Client: The target is a ubiquitin-like domain-containing protein from unclassified Candidatus Micrarchaeota, possibly just one domain of it: MSEFNIKVTQTTSGKEIILAVEGDYSVSSVLEVLAENLHLKDRFVLATKENKILNPDMTLEEAEIKENQELLLIPDPTGG

The starting binder is a nanobody, numbered sequentially along its chain: QVQLQESGGGLVQAGGSLRLSCAASGRTDGLNSIGWFRQAPGKEREFVATVHPKYGIKVYADFVKGRFTLSRDNAKNMVYLQMNSLKPEDTAVYYCGADSVIRYPGPREIIFYWGQGTQVTVSS

This is the structural model for those sequences.
Amino acid sequence: MSEFNIKVTQTTSGKEIILAVEGDYSVSSVLEVLAENLHLKDRFVLATKENKILNPDMTLEEAEIKENQELLLIPDPTGG
Amino acid sequence: QVQLQESGGGLVQAGGSLRLSCAASGRTDGLNSIGWFRQAPGKEREFVATVHPKYGIKVYADFVKGRFTLSRDNAKNMVYLQMNSLKPEDTAVYYCGADSVIRYPGPREIIFYWGQGTQVTVSS
């Protein structure tokens, strides 16, 4: 699988970061790297700009995430 | 313990390129991240690019805008930053940096490791 970039916006801060990922990476691994990089203390989810929450168990390819996709990092609406 | 040694800095004209290298040694298998940071005079050190050693996911600051590419050679414990289309605003001391988490019964602690820094100067 080839590496591609996605942009993630942390909605609580407006901070934007670029990740280089591959399609076989899981949504959960992306979330873990984001949590570590941003020092997040709460639970967060990734969503599309249309507010479709990504299933953490899917790969990026399964979630149909493409090069230059913009994603939102938002607080987990269920509280957990 | 992790030791980091940078090289590759220098003077370059705007629009030019440089490749920074970081040699990592010691216990690198427990790191949360390794990569590049920079500090311009009078400014705070800011993140440029990092890679998660386990997942291989790379994270870039927005200001990079595709101009810099992080890569690594795991066999040699090397991390590289290819910097293209350099601007005078990129002038800074560039540090190789890494972190790990120490866990005890009690609060988590993050330990940061830094190299000595390498100067990058971009003239107009």

Where do they meet?

Consultant: On the target's strand from E16 to V21, the helix spanning S29 to N37, and nearby loop residues such as E3, Y25 and H39. The binder starts out relying mainly on CDR2, with its K58 and framework Y60 hydrogen bonding backbone to backbone with target A20 and I18. All structures and outcomes here come from computation, not experiment.

Client: Binder Y55, in CDR2, lies against target S29, E32 and V33 and hydrogen bonds to E32. Which way, if any, would Y55→I move binding?

Consultant: Upward, in the prediction, making this mutant the incumbent. I55 touches E32 and V33 without the hydrogen bond. A compact hydrophobic side chain may suit this helix face better than a ring.

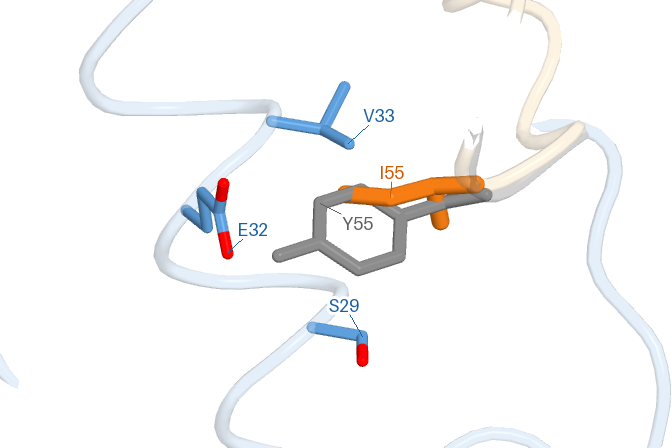
Y55→I beside target S29, E32 and V33, with the old side chain gray, the new one orange and target residues blue. Throughout, dashed lines are the polar contacts of just the one model drawn; only those that persist from model to model count as bonds in the text.

Client: Binder I57, also in CDR2, nestles among target L19, V21, Y25, S29, V30 and V33. Is I57→S an upgrade?

Consultant: No, a large predicted downgrade, with no reliable placement on the target. Small, polar serine probably leaves the hydrophobic pocket between strand and helix unfilled.

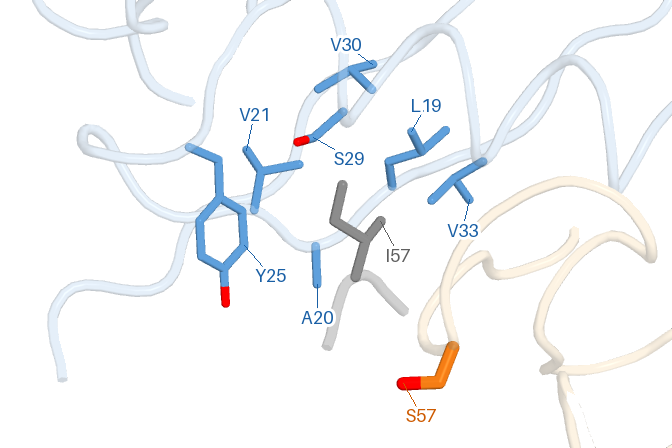
I57→S laid onto the earlier pose, among target L19, V21, Y25, V30 and V33.

Client: Binder I55 touches target E32 and V33, and binder V59 touches I17, L19 and N37. Would I55→R + V59→M leave binding unaffected?

Consultant: No, predicted binding drops. R55 forms a salt bridge with E32 and still meets V33, M59 keeps valine's partners, and binder I57 loses V21. The longer side chains may unsettle CDR2, but neither can be blamed alone.

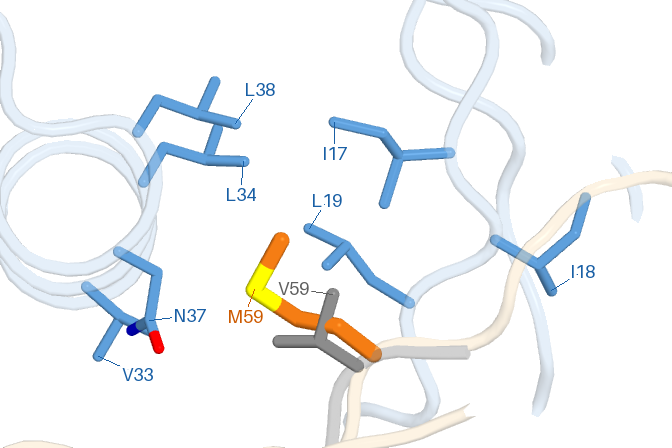
V59→M near target I17, L19 and N37.

Client: Could I55→W, at that same contact with target E32 and V33, boost affinity?

Consultant: No, it is expected to reduce it sharply. W55 adds S29 and a hydrogen bond to E32, but binder V59 loses target L19. The bulky ring may shift the loop.

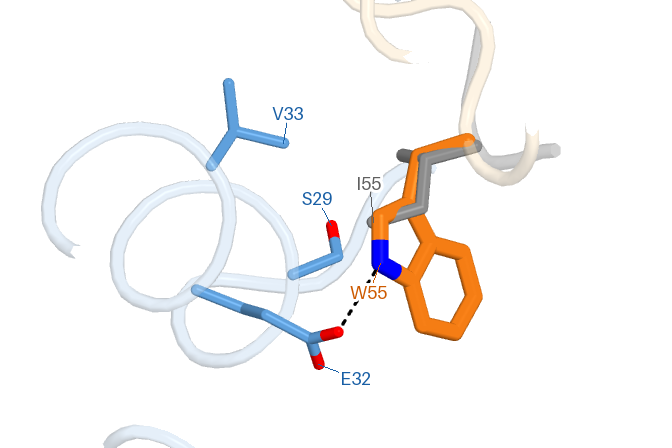
I55→W beside target S29, E32 and V33.

Client: In what direction would I57→Y, in the pocket around target L19, V21 and V30, move binding?

Consultant: Steeply downward, by prediction, and no dependable pose emerges. Tyrosine is probably too large for the space isoleucine fills.

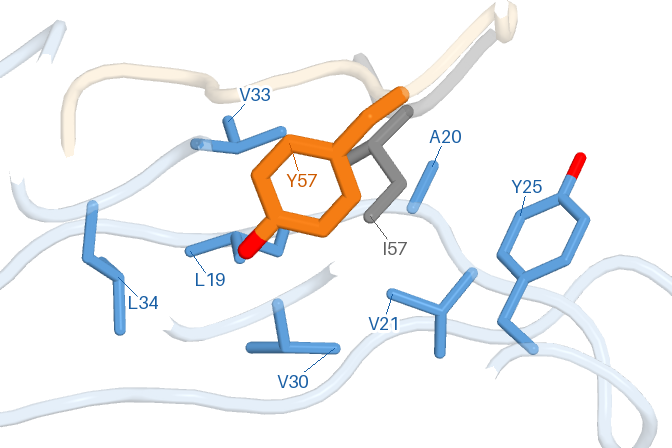
I57→Y laid onto the earlier pose, among target L19, V21, V30 and V33.

Client: Is I57→P, in the same pocket, an upgrade?

Consultant: No, a severe computed downgrade, with the binder's position again uncertain. Proline reaches less far and may distort the backbone beside binder K58, which pairs with the target's strand.

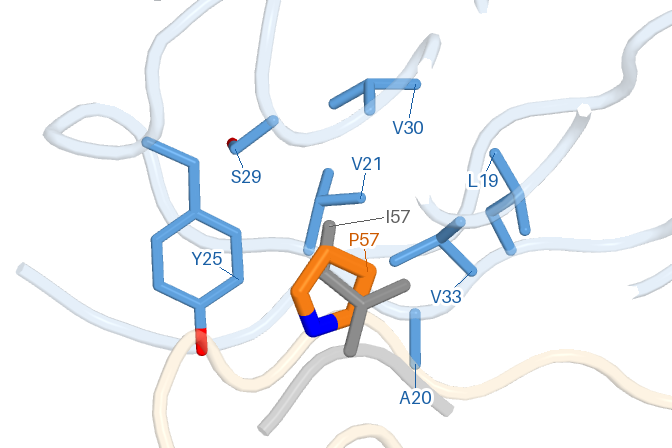
I57→P among target L19, V21, Y25, V30 and V33.

Client: Binder G56, in CDR2, only grazes target Y25. Is it true that G56→S would leave binding unaffected?

Consultant: No, modelled binding falls. Serine grazes Y25 too, so the contacts offer no explanation. The loop may need a backbone shape that glycine adopts more easily.

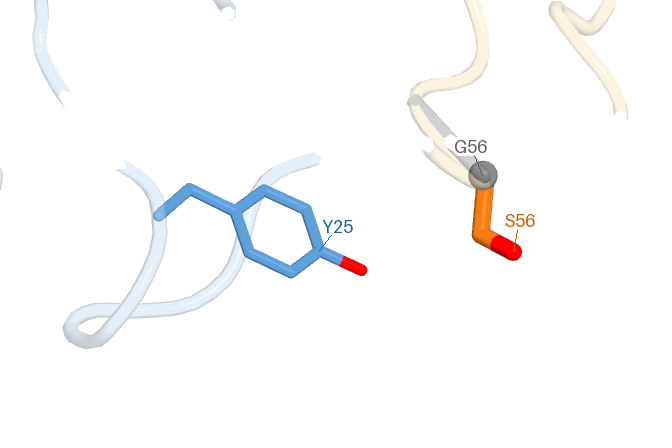
G56→S near target Y25.

Client: In CDR3, binder D99 has no consistent target contact and I110 just brushes target H39. Could D99→F + I110→L strengthen binding?

Consultant: Yes, the prediction is stronger, and this becomes the incumbent. F99 rests against target E36 and N37, and L110 against H39. Binder V101 gains E36 and binder R108 hydrogen bonds to the backbone of target L40, while binder H52 loses its bond to E36 and I55 leaves E32. Fuller coverage of the helix end probably helps, as might removing an acid near E36, but the replacements share the credit.

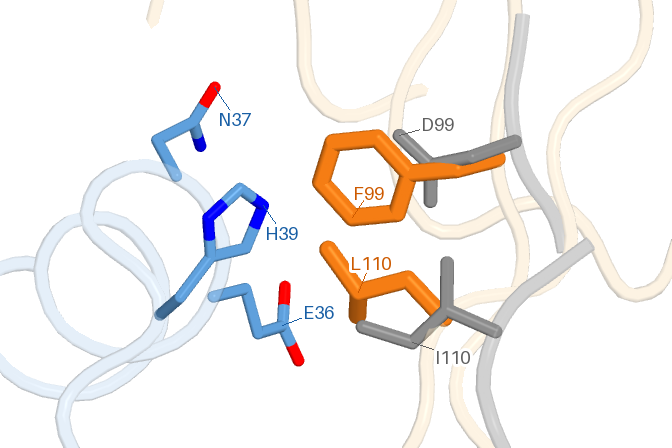
D99→F + I110→L beside target E36, N37 and H39.

Client: Binder I55 now touches target S29 and V33. Where would restoring tyrosine, I55→Y, send binding?

Consultant: Far downward, as modelled. Y55 meets S29 and E32, hydrogen bonding to the latter, but gives up V33. The polar bond seems a poor substitute for isoleucine's fit.

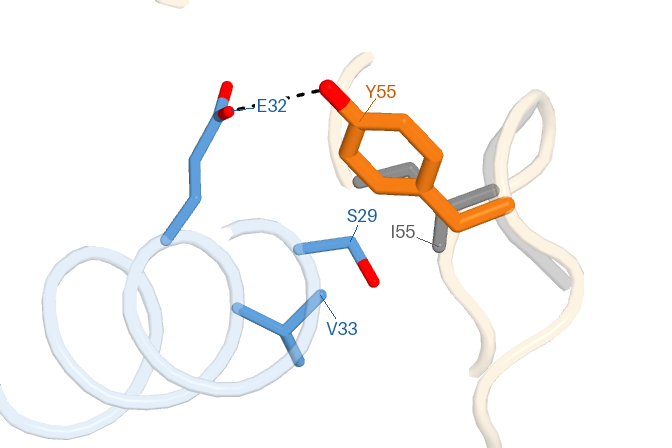
I55→Y beside target S29, E32 and V33.

Client: Binder F99 lies against target E36 and N37, and binder R108 bonds to the backbone of L40. Is F99→Y + R108→P an upgrade?

Consultant: No, a major predicted downgrade. Y99 touches E36 and bonds to its backbone, and binder V59 picks up N37, but P108 makes no lasting contact and binder L110 loses H39. Proline may reshape CDR3, though tyrosine's part cannot be separated out.

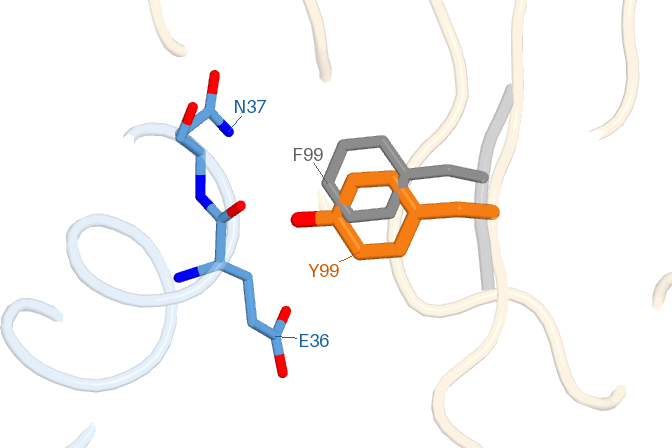
F99→Y beside target E36 and N37.

Client: With the incumbent's altered CDR3, would I55→W, replacing the contact with target S29 and V33, leave binding unaffected?

Consultant: No, computed binding drops heavily. W55 meets S29 and E32, and its backbone bonds to target Y25, but it misses V33. Again the ring seems too bulky to sit as isoleucine does.

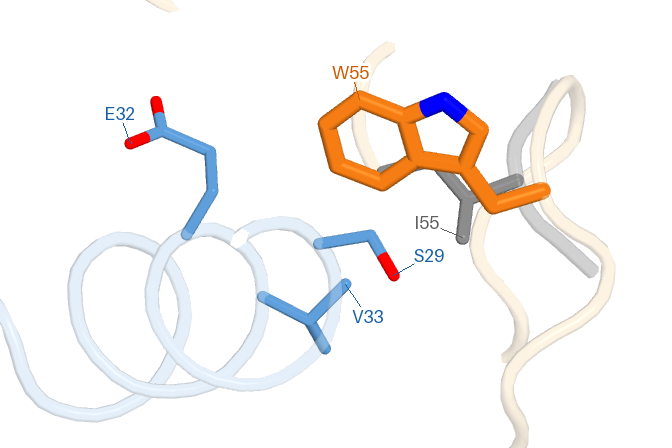
I55→W beside target S29, E32 and V33.

Client: Binder G30, in CDR1, has no regular contact with the target. Could G30→I boost affinity?

Consultant: Yes, predicted affinity rises, and this is the new incumbent. I30 makes no regular contact either, so the interface does not explain it. One guess is that it stiffens CDR1.

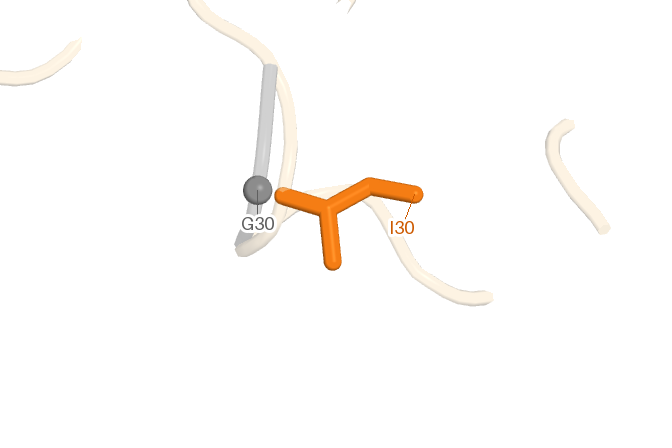
G30→I, with no target residue close enough to draw.

Client: In this incumbent, binder I55 still touches target S29 and V33. Which way would I55→Y move binding?

Consultant: Downward, the prediction says. Y55 keeps both partners and adds E32, with a hydrogen bond, but binder I57 loses target V21. The ring may disturb the seating of the nearby pocket residue.

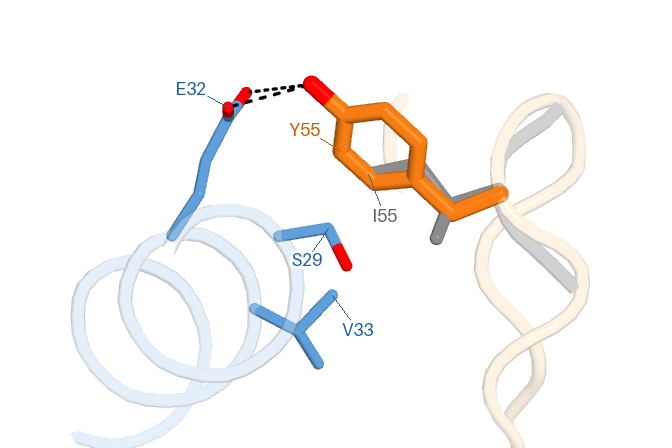
I55→Y near target S29, E32 and V33.

Client: Binder P105, in CDR3, has no stable target contact. Is P105→G an upgrade?

Consultant: No, more of a predicted sidegrade, so the incumbent stays. Glycine also stays off the target, and proline's rigidity seems unnecessary here.

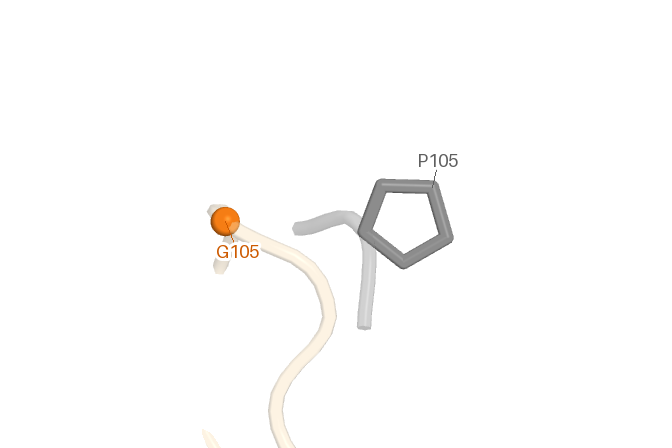
P105→G with the old binder laid onto the new pose and no target residue close enough to draw.

Client: Binder P107 likewise lacks a stable contact. Would P107→E leave binding unaffected?

Consultant: Yes, essentially unaffected in the model, and it is not kept. E107 finds no partner, and binder R108 loses contact with target E36 at no evident cost.

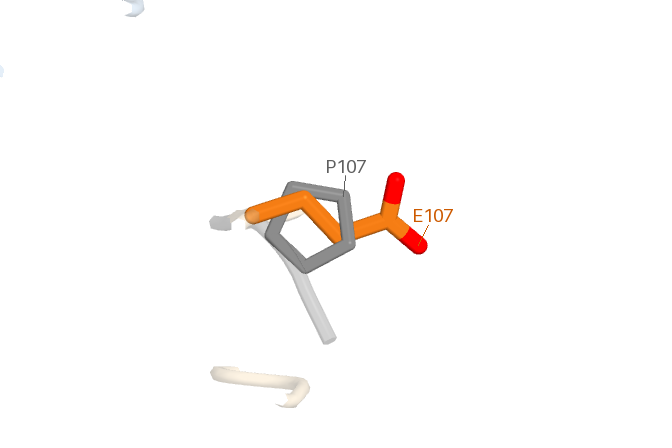
P107→E, with no target residue near enough to draw.

Client: Binder L110 rests against target H39. Could L110→Y strengthen binding?

Consultant: Yes, it is expected to, and the mutant becomes the incumbent. Y110 lies against E36 and H39, hydrogen bonding to H39 and to the backbone of E36, though binder R108 leaves E36. A ring tipped with a hydroxyl probably suits the polar groups at the helix end.

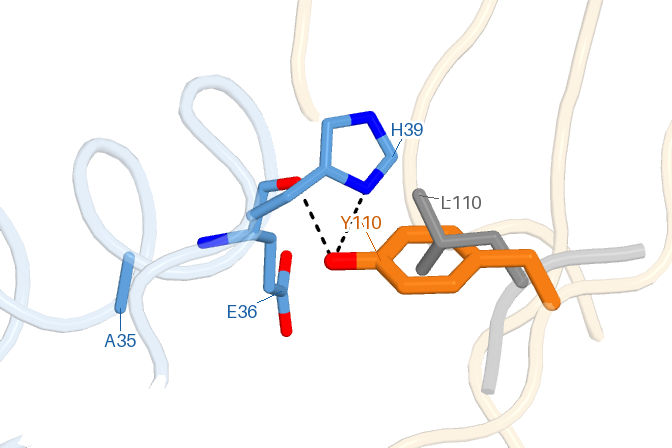
L110→Y beside target A35, E36 and H39.

Client: Binder N32, in CDR1, touches and hydrogen bonds to target E36, while I55 touches S29 and V33. In what direction would N32→Y + I55→L move binding?

Consultant: Sharply downward, by prediction. Y32 touches E36 without the bond, and L55 trades its partners for a backbone bond to target Y25. Binder I57 loses V21, and binder R108 loses A35 and its bond to L40. Such scattered losses suggest a shifted binder, and either replacement could be responsible.

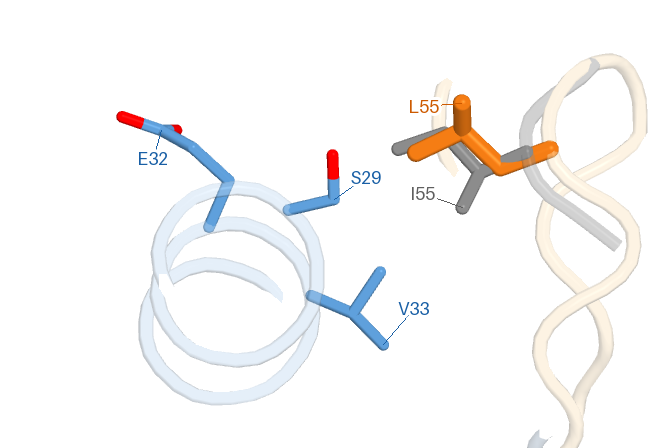
I55→L near target S29, E32 and V33.

Client: Binder Y110 touches and bonds to both target E36 and H39. Is Y110→N an upgrade?

Consultant: No, a computed downgrade. N110 keeps the bond to H39 but loses the packing and the bond to E36, although binder F99 gains N37. Asparagine is probably too short to span the site.

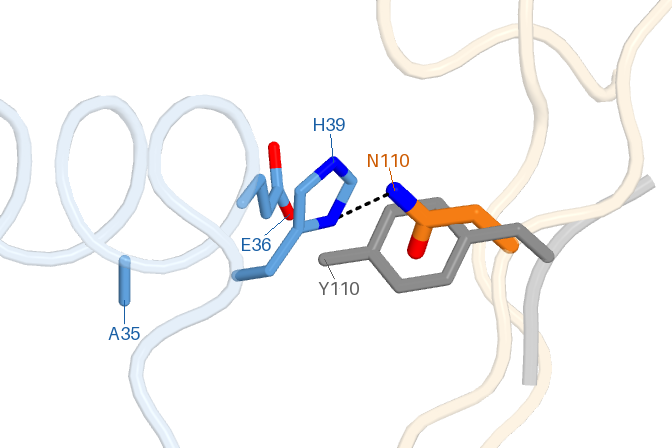
Y110→N beside target A35, E36 and H39.

Client: Binder I57 sits among target L19, V21, Y25, S29, V30 and V33. Would I57→L leave binding unaffected?

Consultant: Yes, predicted binding is about level, and the incumbent stays. L57 keeps all those partners except S29. Binder F99 gains N37, while binder N32, I55 and V59 lose packing against E36, S29 and I17, respectively. Similar size and hydrophobicity probably let leucine fill the pocket.

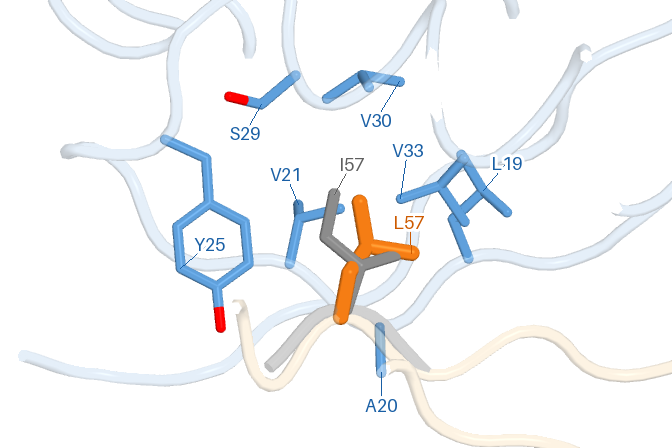
I57→L among target L19, V21, Y25, V30 and V33.

Client: Which design comes out best overall?

Consultant: The one carrying G30→I + Y55→I + D99→F + I110→Y. It is predicted to bind far better than the start, with a confidently modelled interface: QVQLQESGGGLVQAGGSLRLSCAASGRTDILNSIGWFRQAPGKEREFVATVHPKIGIKVYADFVKGRFTLSRDNAKNMVYLQMNSLKPEDTAVYYCGAFSVIRYPGPREYIFYWGQGTQVTVSS

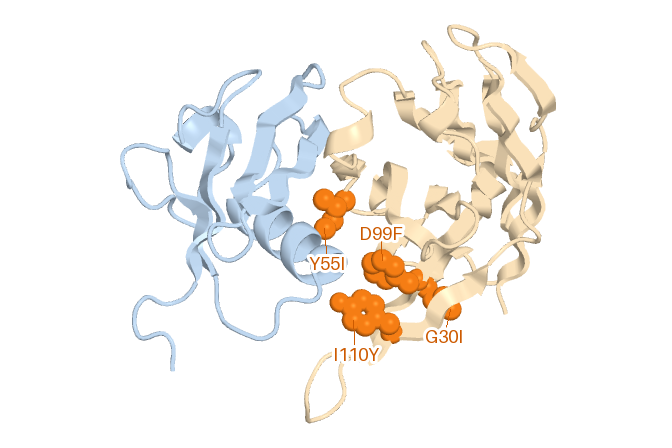
The whole final complex, with the target pale blue, the binder pale orange and side chains that differ from the start as orange spheres.

Client: So what does this target want from a binder?

Consultant: The predictions favor a medium aliphatic side chain, isoleucine or leucine, at binder position 57, filling the pocket between strand and helix. Beside it they favor glycine at 56 and isoleucine at 55, against target S29 and V33. The backbone pairing of binder K58 and Y60 with the target's strand persists, as does K58's salt bridge to target E3, though neither position is varied.

At the helix end they favor binder tyrosine 110, bonding to target E36 and H39. They also favor phenylalanine 99, with N32 and R108 keeping their hydrogen bonds, although those positions change only in combinations. Isoleucine 30 helps without steady contact, and binder 105 and 107 tolerate the replacements tried.

They disfavor serine, proline or tyrosine at 57, serine at 56, asparagine at 110, and tyrosine or tryptophan at 55, even when the ring gains a hydrogen bond to target E32.